# Tuning a helical minibinder against a Crp/Fnr regulator

The target is a Crp/Fnr family transcriptional regulator from Coriobacteriia, or possibly one domain of it: MEHHLPLIGRSPLFANIDAADLAPMLQCLGARKRTFPKGSYLFRVGDRTTAMGIMLEGSVRLEKEDYWGNRSILASFGPGQSFAEVYACEPDLAFDINVVAAEDATVLFLDIGRVTTMCPSSCAFHARLIRNLLGIVAKRTHALTRKIEHTTKRTTRAKLLSYLSDQAEAAHASRFVIPFDRQELADYLSVDRSAMCAELSRMKRDGLIDYNRNQFEIVRRSAL

The starting design is an 85-residue minibinder: GSSEEKFREILEEAFESGQDRLLLFVLLNFEKILLGSSKKVVEKSIKWAKKNLSPKEFKDYKKIFFRFARFFGGDEDDFADEFEQ

Here is the predicted structure of the unmutated complex.
């Protein structure tokens, strides 16, 4: 446990928690390490849990299998990232996805479900954990809403303009850096990379934007 | 922007009133909706909240729920029946 304490302490769940309080909080949450060889399942469709996970080593993937047996990867989590909060916090919610070790993985499991079902007079540890958990869920819910807004546009140009406008607003500037390379941006917007890159070139030629690598500038905002 | 500011205002109001747990339960419902869960899953969660929260807590849960329903562009009537009993 001590080897991983710096990583655990940096996770969002333990934000603004003094290092001296971390070990007692982990004990209160029934913290336990488990290892999973590559390809093994942490959770299967139909499982229930009262525990969420924080990745310590390796990675896990959320996978969904459709009616036809096709598997898709919904998300991947590496060290310091957390998963399964929704299932741990909701009584009787069964997994509708699989959680699979994408490589040999070490996971810290925390019984966060105990904290969310406590009475209002819970101790200070539980109040801080609920607030931090709320921050995690709120940030992810907001990000999903933003992604849905971008991906519902009808054209690649409209998706790009929506995304870049959002980035400019967040930066409070017409010049900013995005957190994606071209393939990642295409995946995020659910568009073909080649079509997206061609559209970026057209937008630059049309005088709407300029760019170099992941640095972007909105040159004109007058019209689409 | 404006959307982010409004979302933050809802969170800050709940924090100031000590409603962190209620806000969490509400946001978990909207995360399920955004991830494509059926309305039935959300309805089940609302029924659970009605049975397990005090009448005062459920009134506050309802207020928070509908503020987020408006924020996420949902029709407030979609879940009105689940809150009426």
């Amino acid at each position: 446990m001590e080897h991983h304490l710096p990583l655990i302490g940096r996770s969002p769940l333990f934000a603004n928690i003094d290092a001296a309080d971390l070990a007692p909080m982990l004990q209160c949450l029934g913290a336990r390490k488990r290892t999973f060889p590559k390809g093994s399942y942490l959770f299967r469709v139909g499982d229930r849990t009262t525990a969420m996970g924080i990745m310590l080593e390796g990675s896990v993937r959320l996978e969904k299998e459709d009616y036809w047996g096709n598997r898709s990867i919904l998300a991947s989590f590496g060290p310091g990232q957390s998963f399964a909060e929704v299932y741990a916090c909701e009584p009787d919610l069964a997994f509708d996805i699989n959680v699979v070790a994408a490589e040999d993985a070490t996971v810290l499991f925390l019984d966060i479900g105990r904290v969310t079902t406590m009475c209002p007079s819970s101790c200070a540890f539980h109040a801080r954990l609920i607030r931090n958990l709320l921050g995690i869920v709120a940030k992810r819910t907001h990000a999903l809403t933003r992604k849905i807004e971008h991906t519902t546009k009808r054209t690649t140009r409209a998706k790009l303009l929506s995304y870049l406008s959002d980035q400019a607003e967040a930066a409070h500037a017409s010049r900013f850096v995005i957190p994606f390379d071209r393939q990642e941006l295409a995946d995020y917007l659910s568009v073909d990379r080649s079509a997206m890159c061609a559209e970026l070139s057209r937008m630059k030629r049309d005088g709407l934007i300029d760019y170099n690598r992941n640095q972007f500038e909105i040159v004109r905002r007058s019209a689409l | 922007g404006s959307s982010e500011e409004k979302f933050r205002e809802i969170l800050e109001e709940a924090f100031e009133s000590g409603q962190d747990r209620l806000l969490l339960f509400v946001l978990l419902n909207f995360e399920k909706i955004l991830l494509g869960s059926s309305k039935k899953v959300v309805e089940k969660s609302i029924k659970w909240a009605k049975k397990n929260l005090s009448p005062k807590e459920f009134k506050d849960y309802k207020k928070i729920f509908f503020r987020f329903a408006r924020f996420f562009g949902g029709d407030e009537d979609d879940f009105a029946d689940e809150f009426e009993q």

The site follows a helical stretch of the target from around Arg131 to Glu149 and takes in a nearby patch from Val86 to Leu93. The binder lays its first two helices against this surface, with smaller contributions from helices 3 and 4. Residues numbered above 85 always belong to the target, and swaps are always in the binder.

Every structure and verdict here comes from computation, with nothing measured at the bench. Each variant is built on the running best and compared with it.

## Helix 2 and its surroundings

Problem: What does E31K do to the interaction with the target?

Solution: It is predicted to loosen it severely. The binder's Glu31 rests against Val86 and forms a salt bridge with Arg140, while the lysine variant cannot be placed reliably. Putting a positive charge beside that arginine probably turns attraction into repulsion.

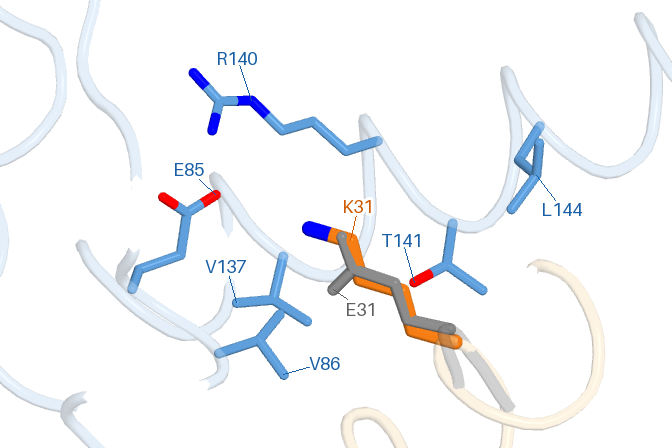
E31K near the target's Val86, Arg140 and Thr141, with the old side chain in gray, the new one in orange and target residues in blue. Each close-up shows one of several predicted models, with close polar atoms joined by dashes; the text counts only contacts that most of the models share.

Problem: Is this binder improved by F25W/E57I?

Solution: It appears not; predicted binding worsens. The binder's Phe25 lies against Thr116, whereas tryptophan leaves that partner and only grazes Glu90. Position 57, in helix 4, has no lasting target contact in either form. The larger ring may fit poorly, but the swaps are not tested separately.

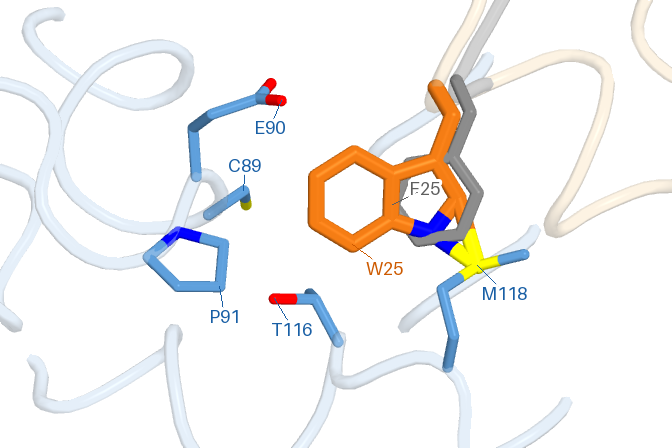
F25W with the target's Glu90, Thr116 and Met118.

Problem: How does F7L/L24K/E31D alter the way the binder recognises the target?

Solution: Modelled recognition worsens sharply, and no dependable binding arrangement emerges. In the running best, Phe7 covers Ala138 and His142, Leu24 sits among Leu133, Leu134 and Val137, and Glu31 reaches Arg140. The variant shrinks the first, puts a charge on the second and shortens the third. Lysine in a greasy patch is a natural suspect, though any of them could be responsible.

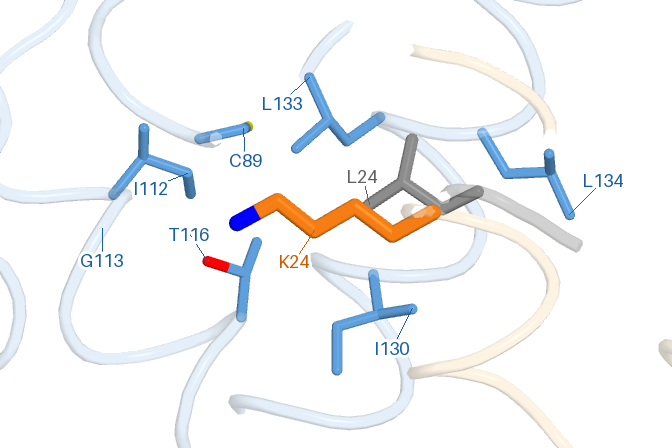
L24K, with the variant laid onto the earlier design's pose, near the target's Ile130, Leu133 and Leu134.

Problem: A quick check on K32H: gain, loss or wash?

Solution: A large predicted loss. The binder's Lys32 leans on Val86 and pairs with Glu90, and with histidine the complex has no trustworthy structure. A stiff ring may be awkward where a flexible chain fits, but the contacts do not settle the cause. The starting design remains the running best.

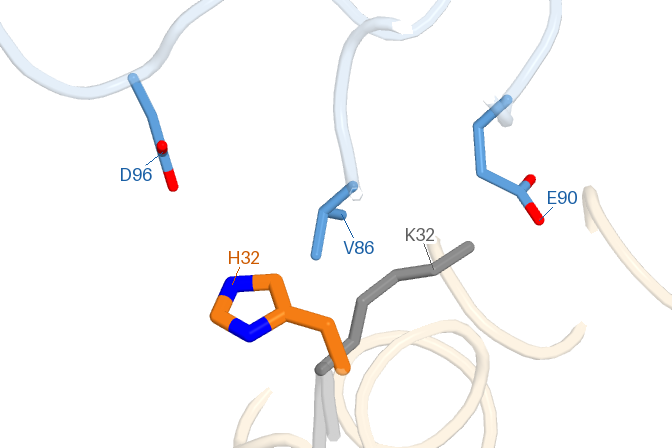
K32H, with the variant laid onto the earlier design's pose, beside the target's Val86, Glu90 and Asp96.

## Helix 1

Problem: Is the F7Y variant predicted to bind the target more strongly?

Solution: Yes, it is. The binder's Tyr7 keeps phenylalanine's contacts with Ala138 and His142 and adds hydrogen bonds to Thr141 and the backbone of Ala138. Its hydroxyl seems to find polar partners without displacing the ring. F7Y joins the running best.

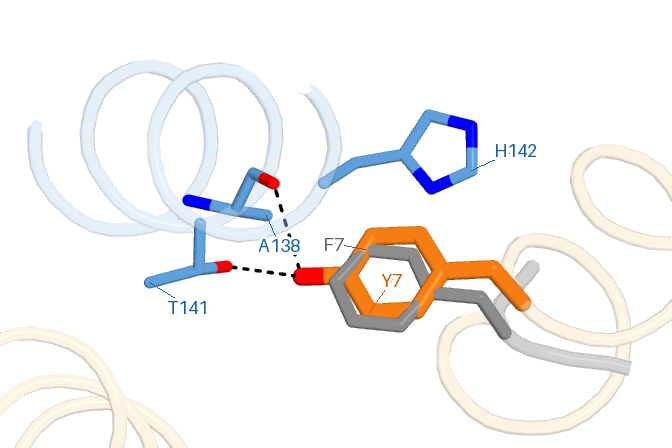
F7Y with the target's Ala138, Thr141 and His142.

Problem: What does S3M do to the interaction?

Solution: It tightens it in the prediction. The binder's Ser3 merely brushes His142, but methionine stretches to Ile148 and Glu149. Tyr7 also settles against Thr141 and Thr145, although its bond to the Ala138 backbone goes, as does Phe25's contact with Thr116. The likely benefit is a long nonpolar chain covering more of the target helix. S3M is carried forward.

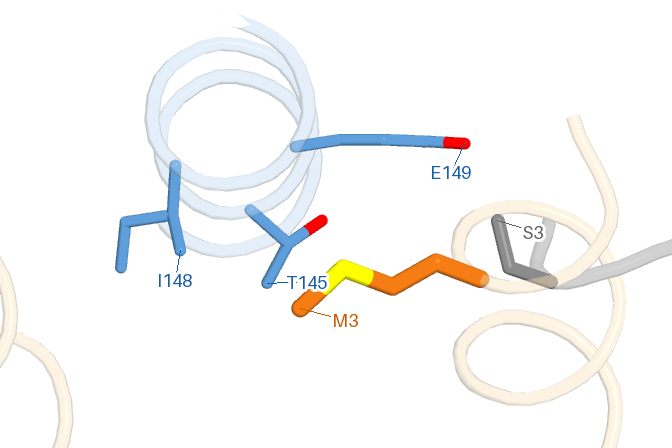
S3M, with the old binder laid onto the new pose, near the target's Thr145, Ile148 and Glu149.

## The centre of the interface and helix 3

Problem: Does E31S improve the binder?

Solution: Apparently not; computed binding weakens. The binder's Glu31 now touches Val86, Arg140 and Thr141 and still makes its salt bridge. Serine loses the bridge and only skims the surrounding residues, so it is probably too short to fill this spot.

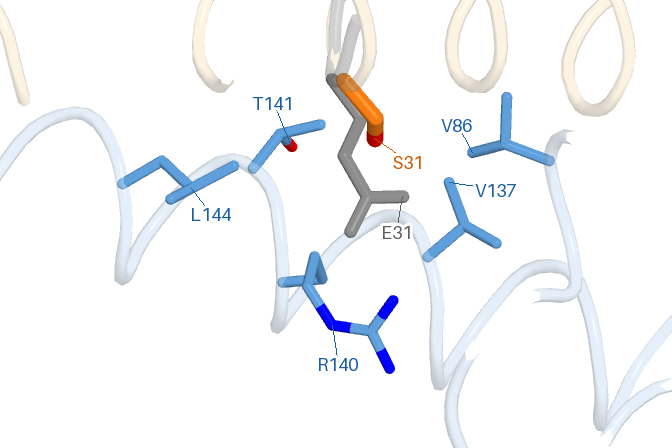
E31S among the target's Val86, Val137, Arg140, Thr141 and Leu144.

Problem: How does L34I change recognition of the target?

Solution: Predicted recognition becomes far worse. Leu34, in helix 2, nestles against Thr141, Leu144, Thr145 and Ile148. Isoleucine keeps the hydrophobic partners but loses the threonines, and the binder's Phe72 also parts from Thr145. The two side chains are the same size, which suggests that branching closer to the backbone gives the wrong shape here.

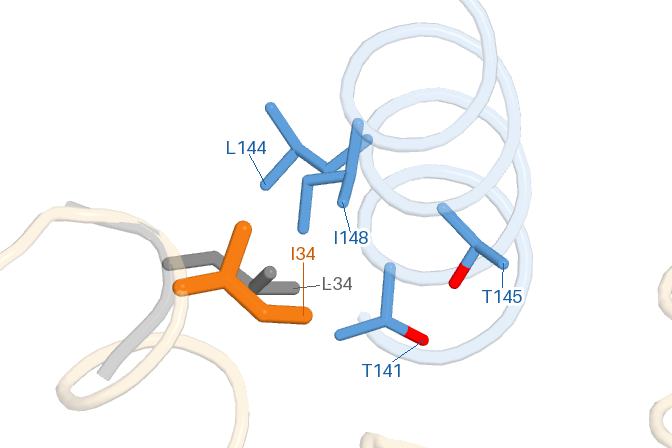
L34I with the target's Thr141, Leu144, Thr145 and Ile148.

Problem: Is D20I/E31Q/L35Q a gain, a loss or a wash?

Solution: A heavy loss in the prediction, with no reliable docking. The variant removes the charges behind the binder's Asp20 bridge to Arg131 and its Glu31 bridge to Arg140. It also puts a polar amide in place of Leu35, which touches the target's Leu62, Leu74 and Leu144. The damage cannot be assigned to any one swap.

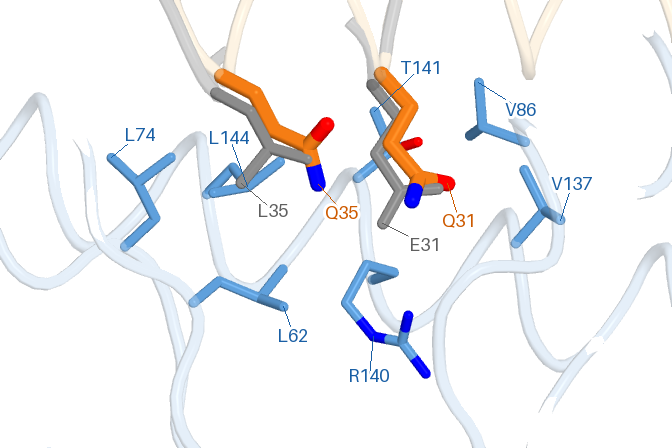
E31Q/L35Q near the target's Leu62, Leu74, Arg140 and Leu144.

Problem: Is the K32N variant expected to bind more strongly?

Solution: No, it appears comparable. Asparagine gives up the salt bridge to Glu90 and keeps only glancing contact with Val86 and Leu93. Meanwhile the binder's Trp48 moves onto Glu90 and Asp92, perhaps compensating. The bridge therefore looks dispensable here, and its loss alone seems a poor explanation for the histidine result. The running best keeps Lys32.

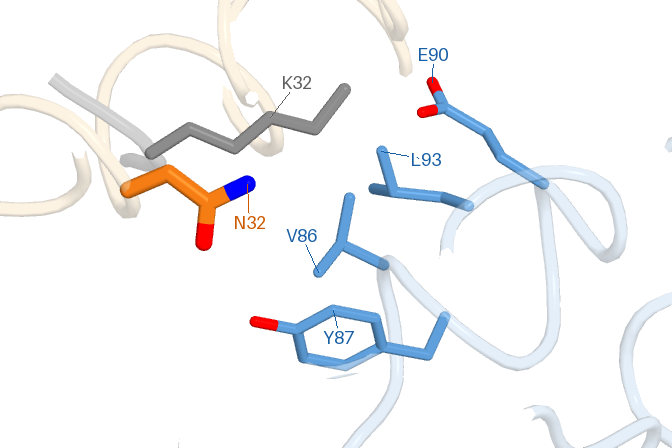
K32N beside the target's Val86, Tyr87, Glu90 and Leu93.

Problem: What does E31Q/V41Y do to the interaction?

Solution: It loosens the modelled interaction. The binder's Gln31 stays against Val86 and Arg140 but forms no salt bridge and loses Thr141. In helix 3, Val41 hardly reaches the target, whereas tyrosine lies along Leu93, Ala94 and Asp96 and hydrogen-bonds to the Ala94 backbone. Those added contacts do not yield a better design, and neither swap can be singled out.

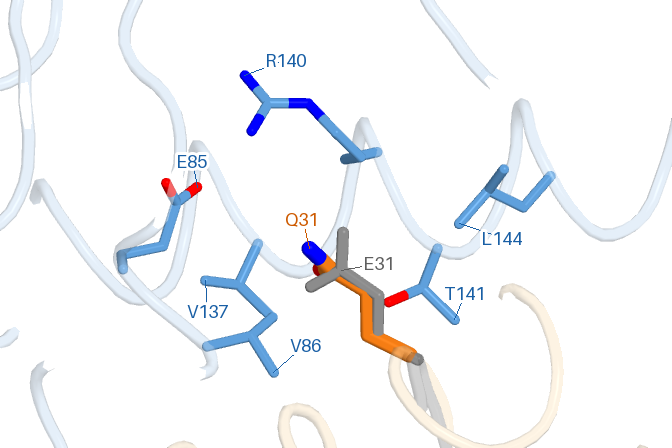
E31Q with the target's Val86, Arg140 and Thr141.

Problem: Is the binder improved by L27W/L28N?

Solution: It appears not; predicted binding falls steeply, and the binder's placement becomes uncertain. Its Leu27 sits on Ala138, and Leu28 fits among Glu85, Val86, Cys89 and Val137. Tryptophan may crowd the first site, and asparagine may leave the largely nonpolar second site poorly filled. Either or both could matter.

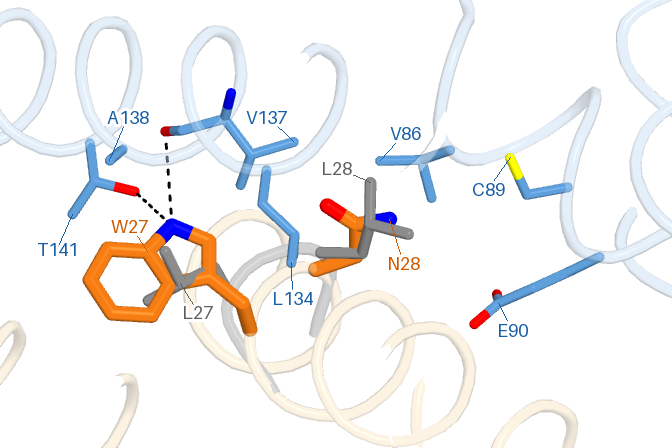
L27W/L28N near the target's Val86, Cys89, Val137 and Ala138.

Problem: How does E31Q/W48Y alter recognition?

Solution: Recognition is predicted to improve. This time the binder's Gln31 leaves Arg140, touches Leu144 and hydrogen-bonds to Thr141 and the Val137 backbone. In helix 3, Trp48 has only a light touch on Asp92, but tyrosine rests along Glu90, Pro91 and Asp92 and bonds to the Cys89 backbone. Tyr7 also trades its Thr141 bond for the Ala138 backbone.

Glutamine appears in weaker variants too, so its value may depend on its neighbours, or Tyr48 may supply the gain. Both swaps enter the running best.

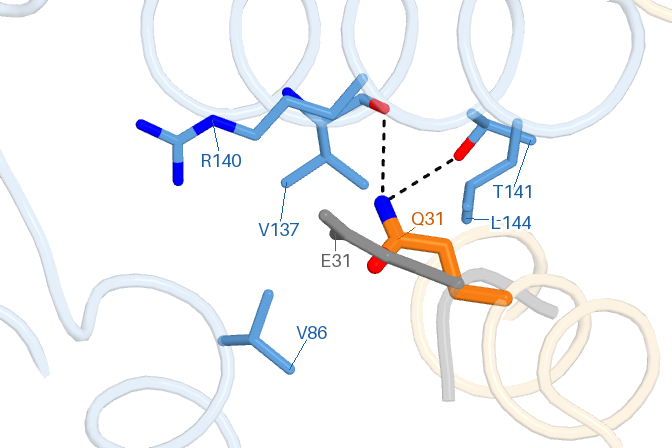
E31Q among the target's Val137, Arg140, Thr141 and Leu144.

## Helix 1 and its neighbours

Problem: Gain, loss or wash for E4S/R8K?

Solution: A predicted loss. The binder's Glu4 hydrogen-bonds to His142 and lies against His142 and Arg146, though it sits near the like charge of Asp166. Serine sheds that charge, keeps Arg146 and bonds to Glu149, but lets go of His142. Lys8 meets His142 more fully than Arg8 does. With gains and losses mixed, the contacts offer no clear explanation.

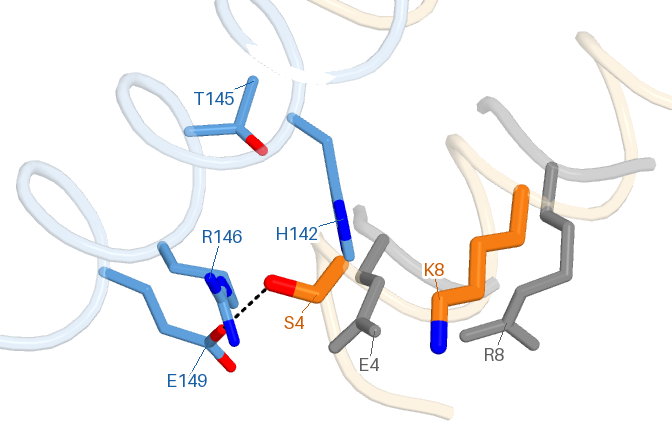
E4S/R8K with the target's His142, Thr145, Arg146 and Glu149.

Problem: Is the E4T/F15I/F30I variant predicted to bind more strongly?

Solution: Yes, it appears to. The binder's Thr4 drops the negative charge, stays against His142 and Arg146, and hydrogen-bonds to Thr145 and Glu149. Ile15 gives up phenylalanine's contact with Leu134 and only grazes Arg131, while Ile30, in helix 2, retreats from Thr141. Threonine is a plausible source of the gain, since its methyl offers packing that serine lacks, but no variant isolates it. All three swaps are kept.

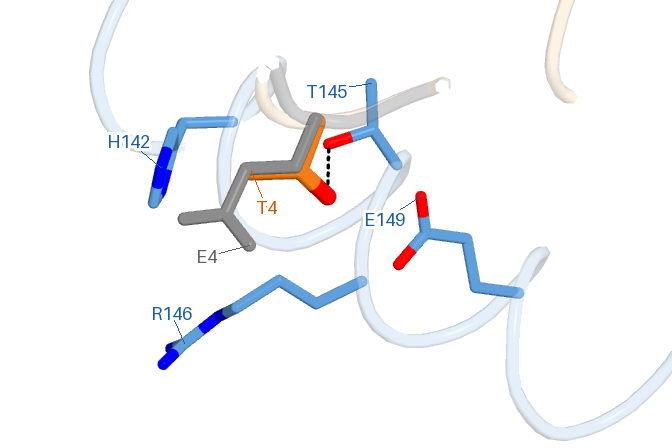
E4T with the target's His142, Thr145, Arg146 and Glu149.

## The whole interface

The best design overall carries S3M/E4T/F7Y/F15I/F30I/E31Q/W48Y. It is predicted to bind far better than the start, with a confidently modelled interface.

Its sequence is: GSMTEKYREILEEAIESGQDRLLLFVLLNIQKILLGSSKKVVEKSIKYAKKNLSPKEFKDYKKIFFRFARFFGGDEDDFADEFEQ

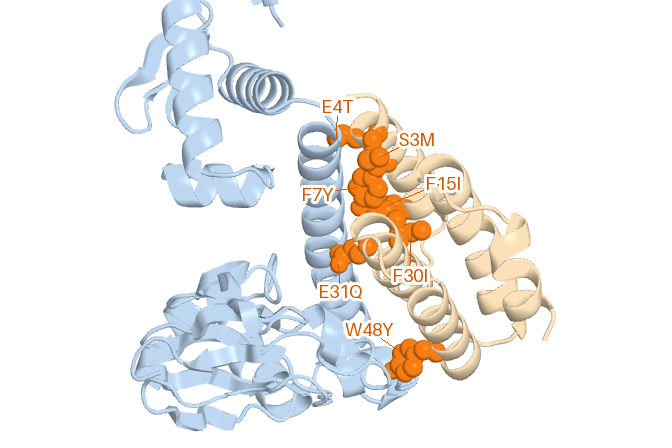
The final complex, with the target in pale blue, the binder in pale orange and side chains that differ from the start as orange spheres.

## What this target wants

The predictions favor a hydrophobic stripe on the binder's helix 2, with leucines at 23, 24, 27, 28, 34 and 35 covering Val86 and the target helix from Leu133 to Ile148. Leu34 is sensitive even to a change in branching. Variants that put charged, polar or bulky residues into this stripe fare badly, although each carries other swaps too.

On helix 1, they favor a long nonpolar side chain at 3 to reach Ile148 and a tyrosine at 7 that combines ring packing with hydrogen bonding. The best design also has a small, neutral threonine at 4, bonded to Thr145 and Glu149.

Position 31 seems to need a long polar side chain: glutamate facing Arg140 or, alongside Tyr48 on the Glu90 to Asp92 loop, glutamine bonded to Val137 and Thr141. Asp20 keeps its salt bridge to Arg131 in the best design, while position 32 accepts lysine or asparagine. The predictions argue most directly against lysine or serine at 31, histidine at 32 and isoleucine at 34.